# Substitutions in a minibinder against an Echinococcus protein

The site on this Echinococcus target, annotated as an expressed conserved protein, posed a problem of mixed chemistry. Leucine, valine and phenylalanine side chains lay among serines, an asparagine and several glutamates, so a binder had to cover a greasy patch while accommodating a polar, partly acidic rim. Nothing was measured in a laboratory: all structures and outcomes here were computed.

Target sequence: MPLFIHWLVRFNKIDDFIRCWGDLEGHQSERALADLLMEQSRELLQEVFASSAGLPILPRVLKCLLTASSEDPQRVINTLQAISSSENFELVALFLSDEEKTLINRIFEVLENSTVTPINSCLRKQWNPA

Starting binder, 74 residues: SEEEIKKIFEKKAEILEDLVEFFAPRGKGETDEKAEEAVKLFKKLMSKDFKSEEAKKRIDEYAEKFKKALKANQ

Predicted starting complex, target first:
Amino acid sequence: MPLFIHWLVRFNKIDDFIRCWGDLEGHQSERALADLLMEQSRELLQEVFASSAGLPILPRVLKCLLTASSEDPQRVINTLQAISSSENFELVALFLSDEEKTLINRIFEVLENSTVTPINSCLRKQWNPA
Amino acid sequence: SEEEIKKIFEKKAEILEDLVEFFAPRGKGETDEKAEEAVKLFKKLMSKDFKSEEAKKRIDEYAEKFKKALKANQ
Repeated sequence: MPLFIHWLVRFNKIDDFIRCWGDLEGHQSERALADLLMEQSRELLQEVFASSAGLPILPRVLKCLLTASSEDPQRVINTLQAISSSENFELVALFLSDEEKTLINRIFEVLENSTVTPINSCLRKQWNPA
Repeated sequence: SEEEIKKIFEKKAEILEDLVEFFAPRGKGETDEKAEEAVKLFKKLMSKDFKSEEAKKRIDEYAEKFKKALKANQ
């Protein structure tokens, strides 16, 4: 069945976004999911990752963002900043898995090679806790 | 009002407790150090908005519950 994922879909509610993500995850390319994610408002992303609602999908979110990092580096940067600005992100960062840390490092490597402007050191620190 | 403040406190405590339950399996193998750092972060996050002596007592109570949850998954 053809899906029109290139349609700009913005969600206002966490539950609607999580449900849509779950429905599409097995049926859409990682790049299509990245585009969906990058279309969401900062406020929606902050709410999704301020609680445990977003944590189960975080590894897949990172995989998807990696696919967009060379072509849309600024949109990926904006999305990472939205997620890391969520309340309680310090706690989330403390418990990032080895898989998530690996994906994050790869994303930042691609971003640094793809942008003229150096990546904000605060953003890199938020995602790479000591 | 006091009732609004209590509701906000309980909501934030529930969100942080939910994050603890999610993260506890990931703390396996490094639990004492991560548990102490997580308790420190919990207190920091709650203390931004709740500064009374009653709030400090409540924060400590939730921090102990938080620590127990991390240990229960060892």

The binder's first helix laid L19, F22 and F23 across a target surface that included L55, P56, L91, V92 and F95. Its second helix ran beside target E90, L94 and F95, while binder K12, R26 and K44 formed salt bridges with target E87, E100 and E90, respectively.

## Step 1: A38->G + L41->I

Scored against the target, A38->G + L41->I gave a predicted gain in affinity. In the second helix, A38 had rested on target F95, whereas glycine only grazed L91, L94 and F95. I41 kept the leucine's contacts with target E90, L91 and L94. Less bulk and different branching may have let the helix settle better, though neither substitution was tested alone. Both were carried forward.

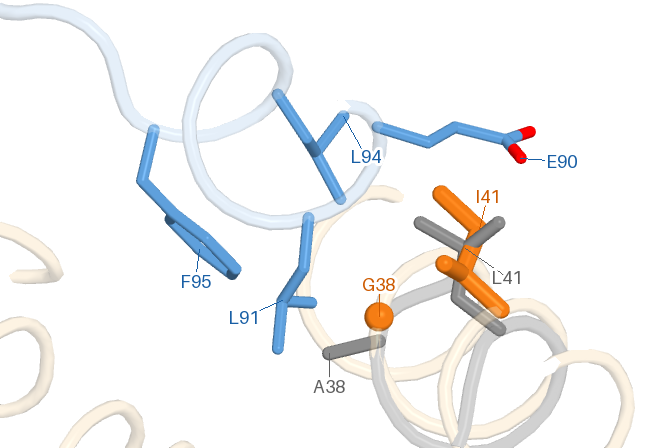
L41->I and A38->G beside target E90, L91, L94 and F95, with old side chains gray, new ones orange and target residues blue. Only one of the repeated predictions is pictured each time, with dashes for its possible hydrogen bonds; the text goes by what most predictions agree on, which may be fewer bonds.

## Step 2: F22->I + F23->Y + R26->L

Compared with the running best, the predicted binding outcome for F22->I + F23->Y + R26->L was a large loss. No reliable complex emerged. F22 had covered target L55 and P56, F23 had touched L55, L91, V92 and F95, and R26 had bonded to E100 and the F95 backbone. Removing a ring, adding a hydroxyl among nonpolar groups and dropping a charge were all plausible costs.

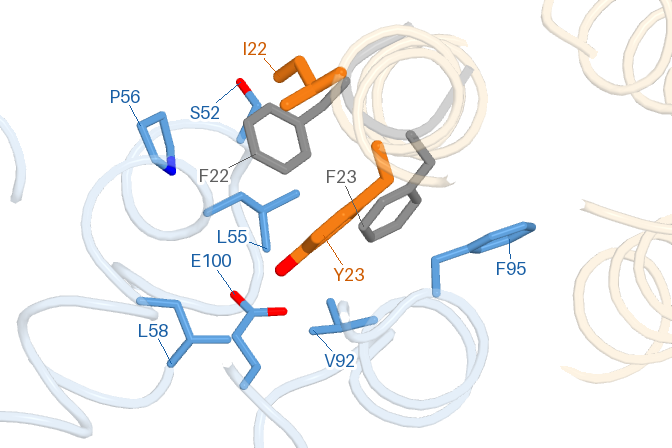
F23->Y and F22->I near target L55, P56, V92 and F95.

## Step 3: D18->E + L70->A

It seemed that D18->E + L70->A left modelled affinity far lower. The variant could not be placed with confidence. D18 had only brushed target S52, while L70 had reached from the third helix to target F95. Alanine may have withdrawn that support, but the longer acid could also have been responsible.

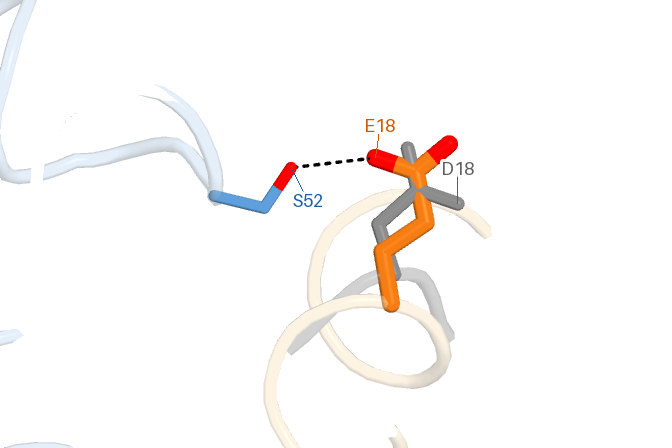
D18->E beside target S52.

## Step 4: L16->F + P25->A

By prediction, the L16->F + P25->A variant might well bind more tightly than the running best. L16 had touched target N88, and the larger ring also reached L91, extending the nonpolar coverage. Position 25 made no lasting target contact before or after, although replacing proline may have steadied the first helix. Both substitutions were kept.

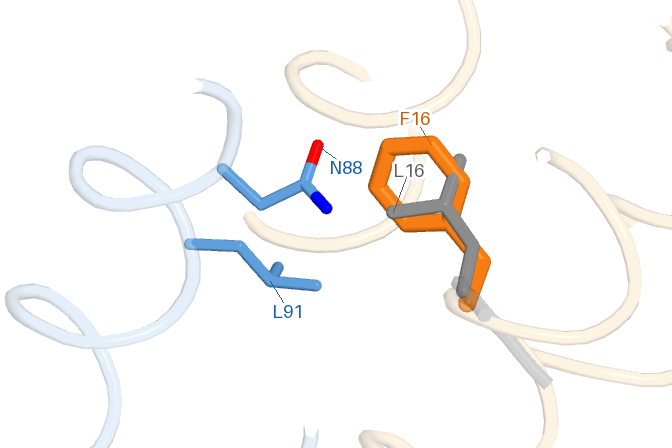
L16->F with target N88 and L91.

## Step 5: K11->F + L45->N

For K11->F + L45->N, the computed verdict was neutral. Position 11 stayed clear of the target, and N45, like the leucine, merely skimmed target E87 and N88. The pair was not retained.

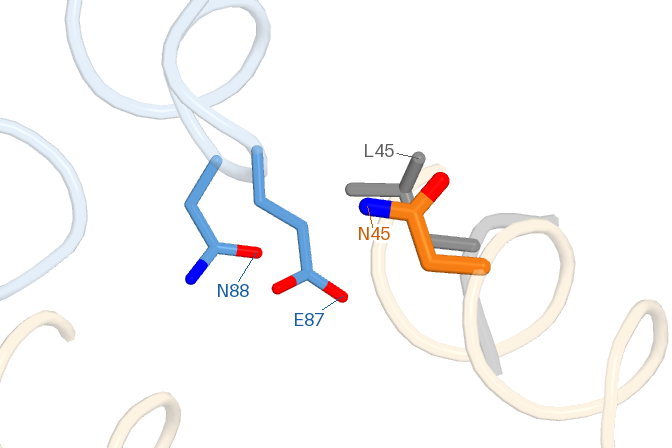
L45->N near target E87 and N88.

## Step 6: G38->F + F66->Y

Given G38->F + F66->Y, the variant was expected to fall short of the running best in binding. F38 pressed against target L91 and F95, which glycine had scarcely reached, while position 66 had no steady contact in either form. However, binder I15 and L19 lost target S51, and L19 also lost L91. The added ring may have displaced the first helix.

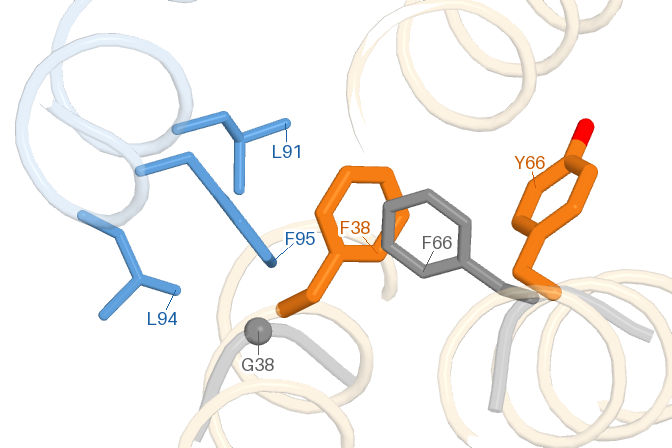
G38->F and F66->Y with target L91, L94 and F95.

## Step 7: L19->F + F23->G + L45->R

The L19->F + F23->G + L45->R variant showed a large predicted loss in affinity. F19 added target A50 and V92 to the leucine's contacts, and R45 formed hydrogen bonds to N88 and the E87 backbone, plus a salt bridge with E90. Yet G23 retained only a faint touch on target F95, and binder I15, F16 and K34 each lost contact. The new interactions apparently could not offset the missing ring.

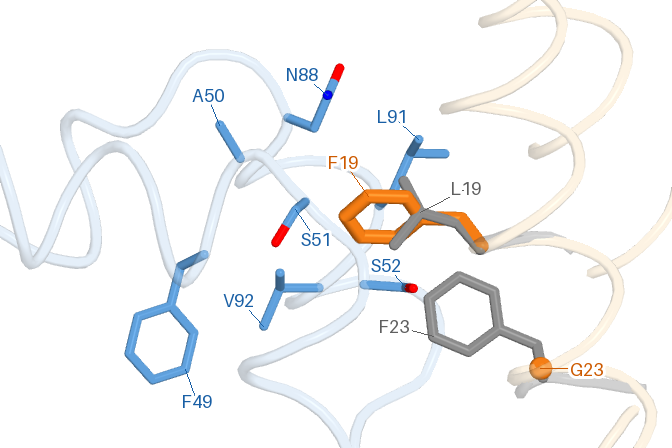
L19->F and F23->G near target A50, S51, S52, N88, L91 and V92.

## Step 8: I15->L + F23->A

Against the running best, I15->L + F23->A produced a large loss in modelled binding. L15 loosened the isoleucine's contact with target S51. A23 still met target F95 but no longer reached L55, L91 or V92, and binder R26 lost its backbone hydrogen bond. A methyl group was probably too small to span the patch.

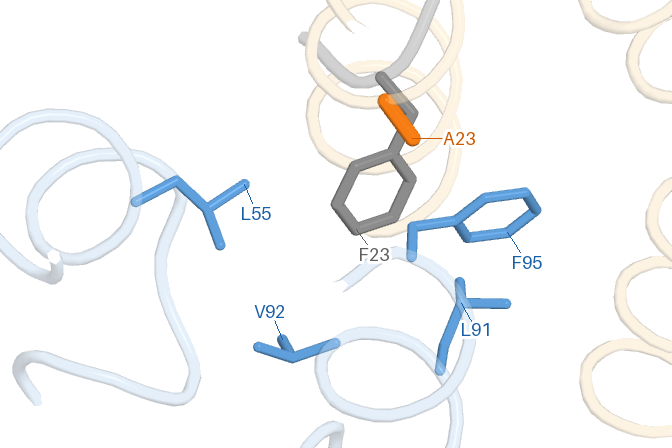
F23->A with target L55, L91, V92 and F95.

## Step 9: F22->A + I41->L

F22->A + I41->L appeared to leave predicted affinity much lower. A22 lost target P56 and hardly reached L55. The restored L41 kept target E90 and L91 but not L94, and the salt bridge from binder K44 disappeared. Uncovering L55 and P56 was the likelier cost, although both helices were disturbed.

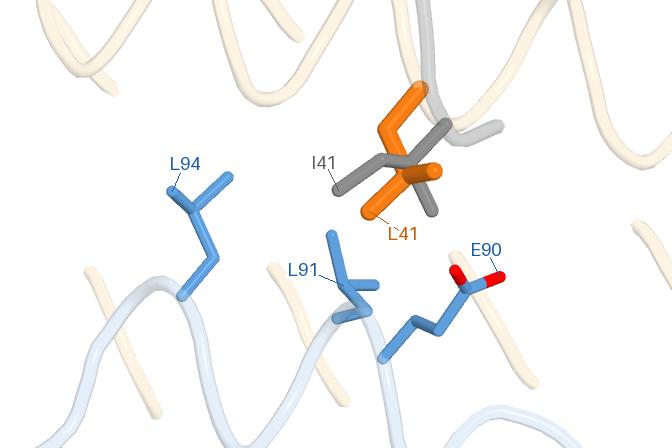
I41->L beside target E90, L91 and L94.

## Step 10: F23->S + F66->L

As modelled, F23->S + F66->L might well bind far less tightly than the running best. Small, polar S23 gave up target L55, L91 and V92 and only grazed F95, while position 66 remained off the interface. Binder L19 picked up V92 but lost S51 and S52, as though shifting toward the vacancy.

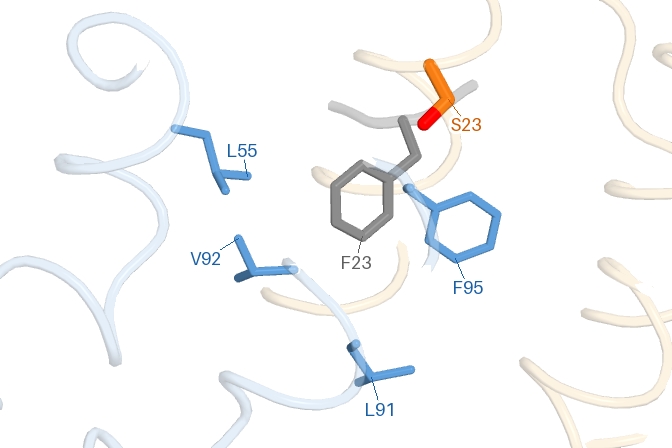
F23->S with target L55, L91, V92 and F95.

## Step 11: E30->D + L45->Y

The predicted verdict on E30->D + L45->Y was neutral. In the binder's loop, D30 touched target F95 as the glutamate had. Y45 lay against target E87 and hydrogen-bonded to it, but a bond at the rim may have merely replaced one to water. The running best stood.

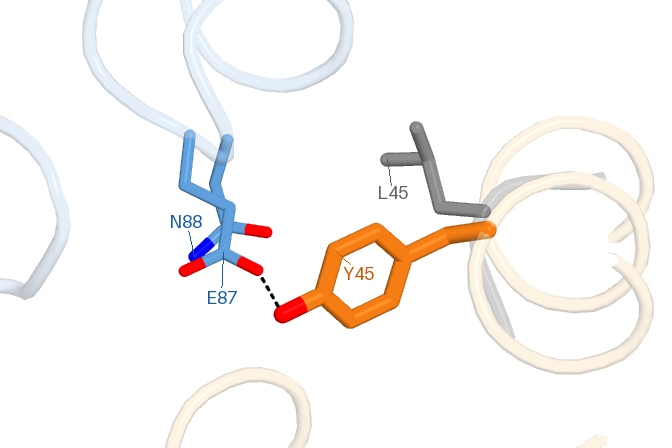
L45->Y near target E87 and N88.

## Step 12: K12->I + I41->M + L70->M

With K12->I + I41->M + L70->M, binding was expected to fall far short of the running best. No dependable pose was found. Isoleucine could not reproduce K12's salt bridge with target E87, and flexible methionines replaced I41, against target E90, L91 and L94, and L70, against F95. Their individual effects remained unresolved.

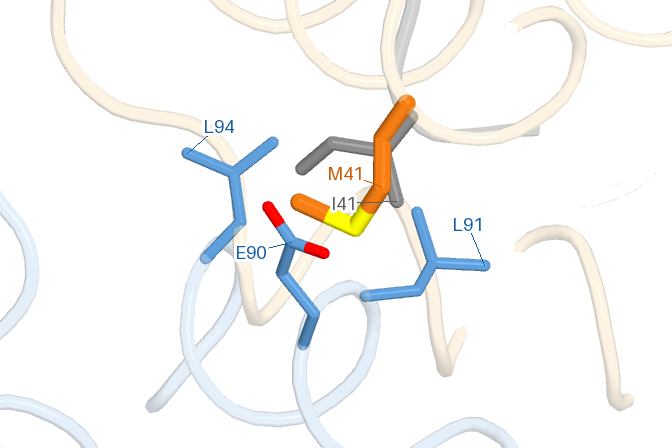
I41->M, with the variant laid onto the earlier design's pose, beside target E90, L91 and L94.

## Step 13: I15->L + L45->N + D49->N

The I15->L + L45->N + D49->N variant scored a predicted gain in affinity. L15 traded packing on target S51 for light touches on A50, E87 and N88. N45 hydrogen-bonded to target N88, and N49 removed a negative charge near target E87. Binder D18 gained a bond to the S52 backbone, although L19 and I41 lost some packing. Since L45->N had brought no gain in step 5, relief of repulsion was a reasonable but unproven explanation. All three were carried forward.

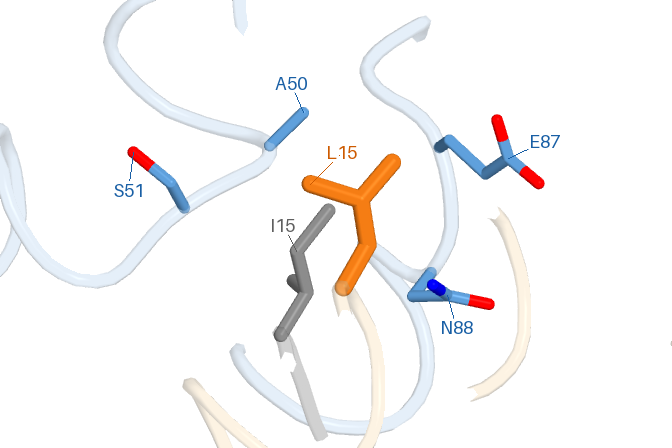
I15->L near target A50, S51, E87 and N88.

## Step 14: K6->E + F22->R

Relative to the running best, the computed outcome for K6->E + F22->R was a large loss in binding. Position 6 lay away from the target. R22 touched target S52, L55 and P56 just as the ring had, but binder N45 lost its hydrogen bond. A flexible, charged side chain was presumably a poor cover for this largely nonpolar surface.

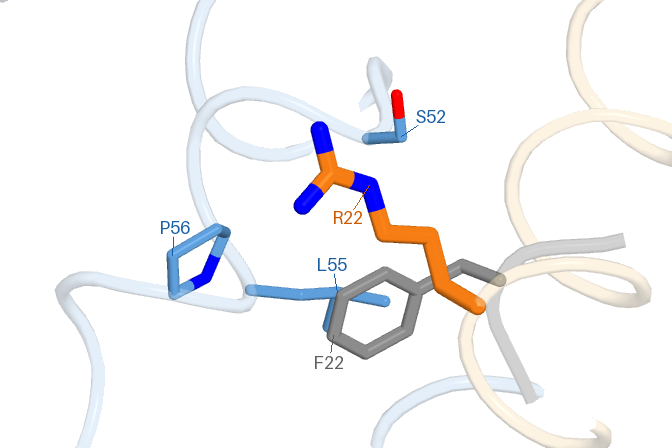
F22->R with target S52, L55 and P56.

## Step 15: K11->F + F22->R

K11->F + F22->R seemed to leave modelled affinity far lower. F11 made no steady contact, R22 kept only target L55, and binder D18 and N45 each lost a hydrogen bond. K11->F had been part of a neutral pair in step 5, which pointed toward the arginine.

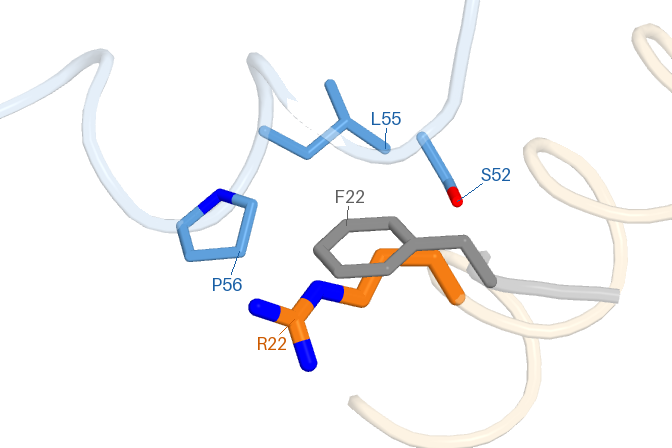
F22->R beside target S52, L55 and P56.

## Step 16: F22->R + K68->Q

In the prediction, F22->R + K68->Q might well bind much less tightly than the running best. Position 68 remained off the interface. R22 met target L55 and P56 but not S52, and binder D18 lost its hydrogen bonds to that serine. Similar losses with three different companion substitutions strongly implicated F22->R.

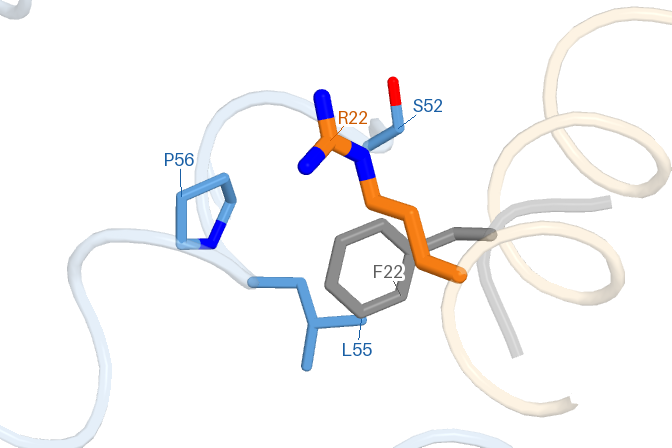
F22->R near target S52, L55 and P56.

## Step 17: F22->Y + F23->K

The computed verdict for F22->Y + F23->K was a large loss. Y22 kept target L55 and P56 but lost S52, as did binder D18. K23 formed a salt bridge with target E100 and took over R26's bond to the F95 backbone, abandoning L55, L91 and V92. Polar bonds seemed a poor exchange for that packing, leaving tyrosine's own effect unclear.

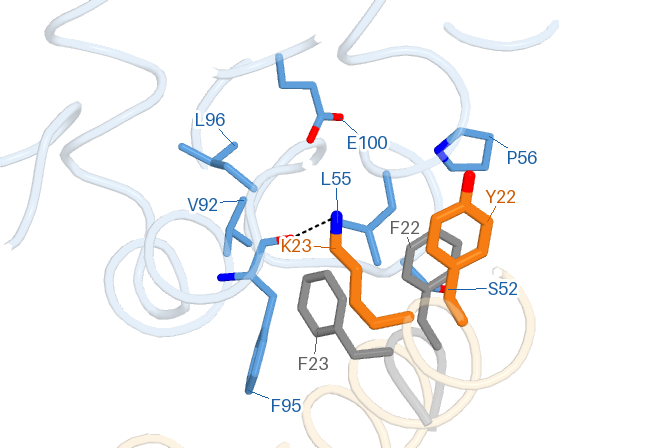
F23->K and F22->Y near target L55, P56, V92, F95 and E100.

## Step 18: F23->I + L70->M

Given F23->I + L70->M, the variant was expected to trail the running best badly in binding. M70 preserved the contact with target F95. I23 held target L91 and F95 but missed L55 and V92, and binder R26 and N45 lost hydrogen bonds. Nonpolar character was apparently insufficient without the ring's reach.

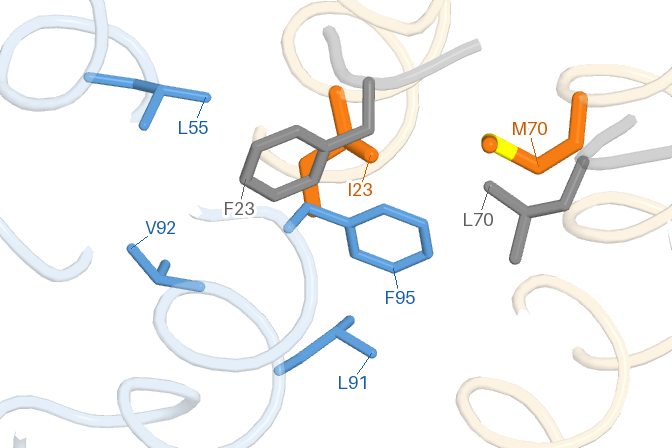
F23->I and L70->M with target L55, L91, V92 and F95.

## Step 19: D18->L + K34->F

The D18->L + K34->F variant registered a large predicted loss in affinity, and no trustworthy pose emerged. Leucine could not replace D18's hydrogen bonds to the side chain and backbone of target S52. K34 had lain on target F95, and any benefit from removing its charge near target K101 did not rescue the pair.

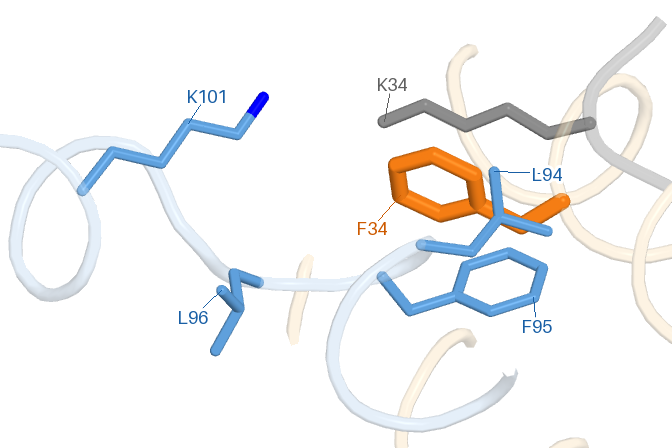
K34->F, with the variant laid onto the earlier design's pose, near target L94, F95, L96 and K101.

## The best design and what the predictions favored

The best design came from step 13 and carried I15->L + L16->F + P25->A + A38->G + L41->I + L45->N + D49->N. It had a confidently modelled interface and was predicted to bind far better than the start.

Final binder: SEEEIKKIFEKKAELFEDLVEFFAARGKGETDEKAEEGVKIFKKNMSKNFKSEEAKKRIDEYAEKFKKALKANQ

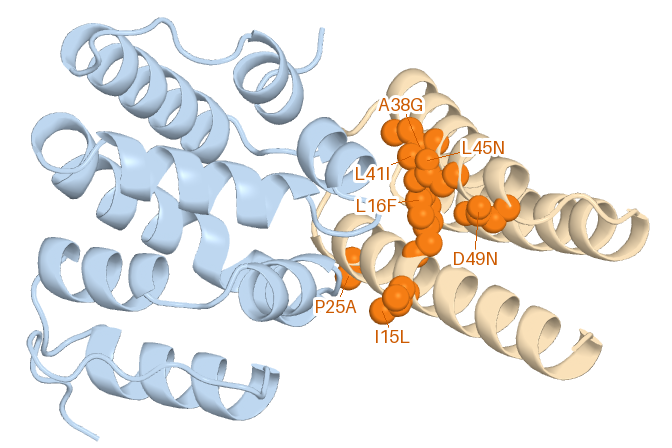
The whole final complex, with the target pale blue, the binder pale orange and side chains that differ from the start as orange spheres.

The predictions favored phenylalanine at binder position 23, spanning target L55, L91, V92 and F95, and at position 22, covering L55 and P56. Every variant that replaced either ring fared far worse, though each also carried other substitutions. Binder F16, L19 and L70 extended the nonpolar coverage, and the second helix did best with glycine at 38 and isoleucine at 41.

At the rim, the favored design placed binder D18 against target S52, N45 against N88, and lysines 12 and 44 opposite E87 and E90, with no acid at binder position 49. The predictions argued against bulk at 38, arginine at 22, and any exchange of the central aromatic packing for extra polar bonds.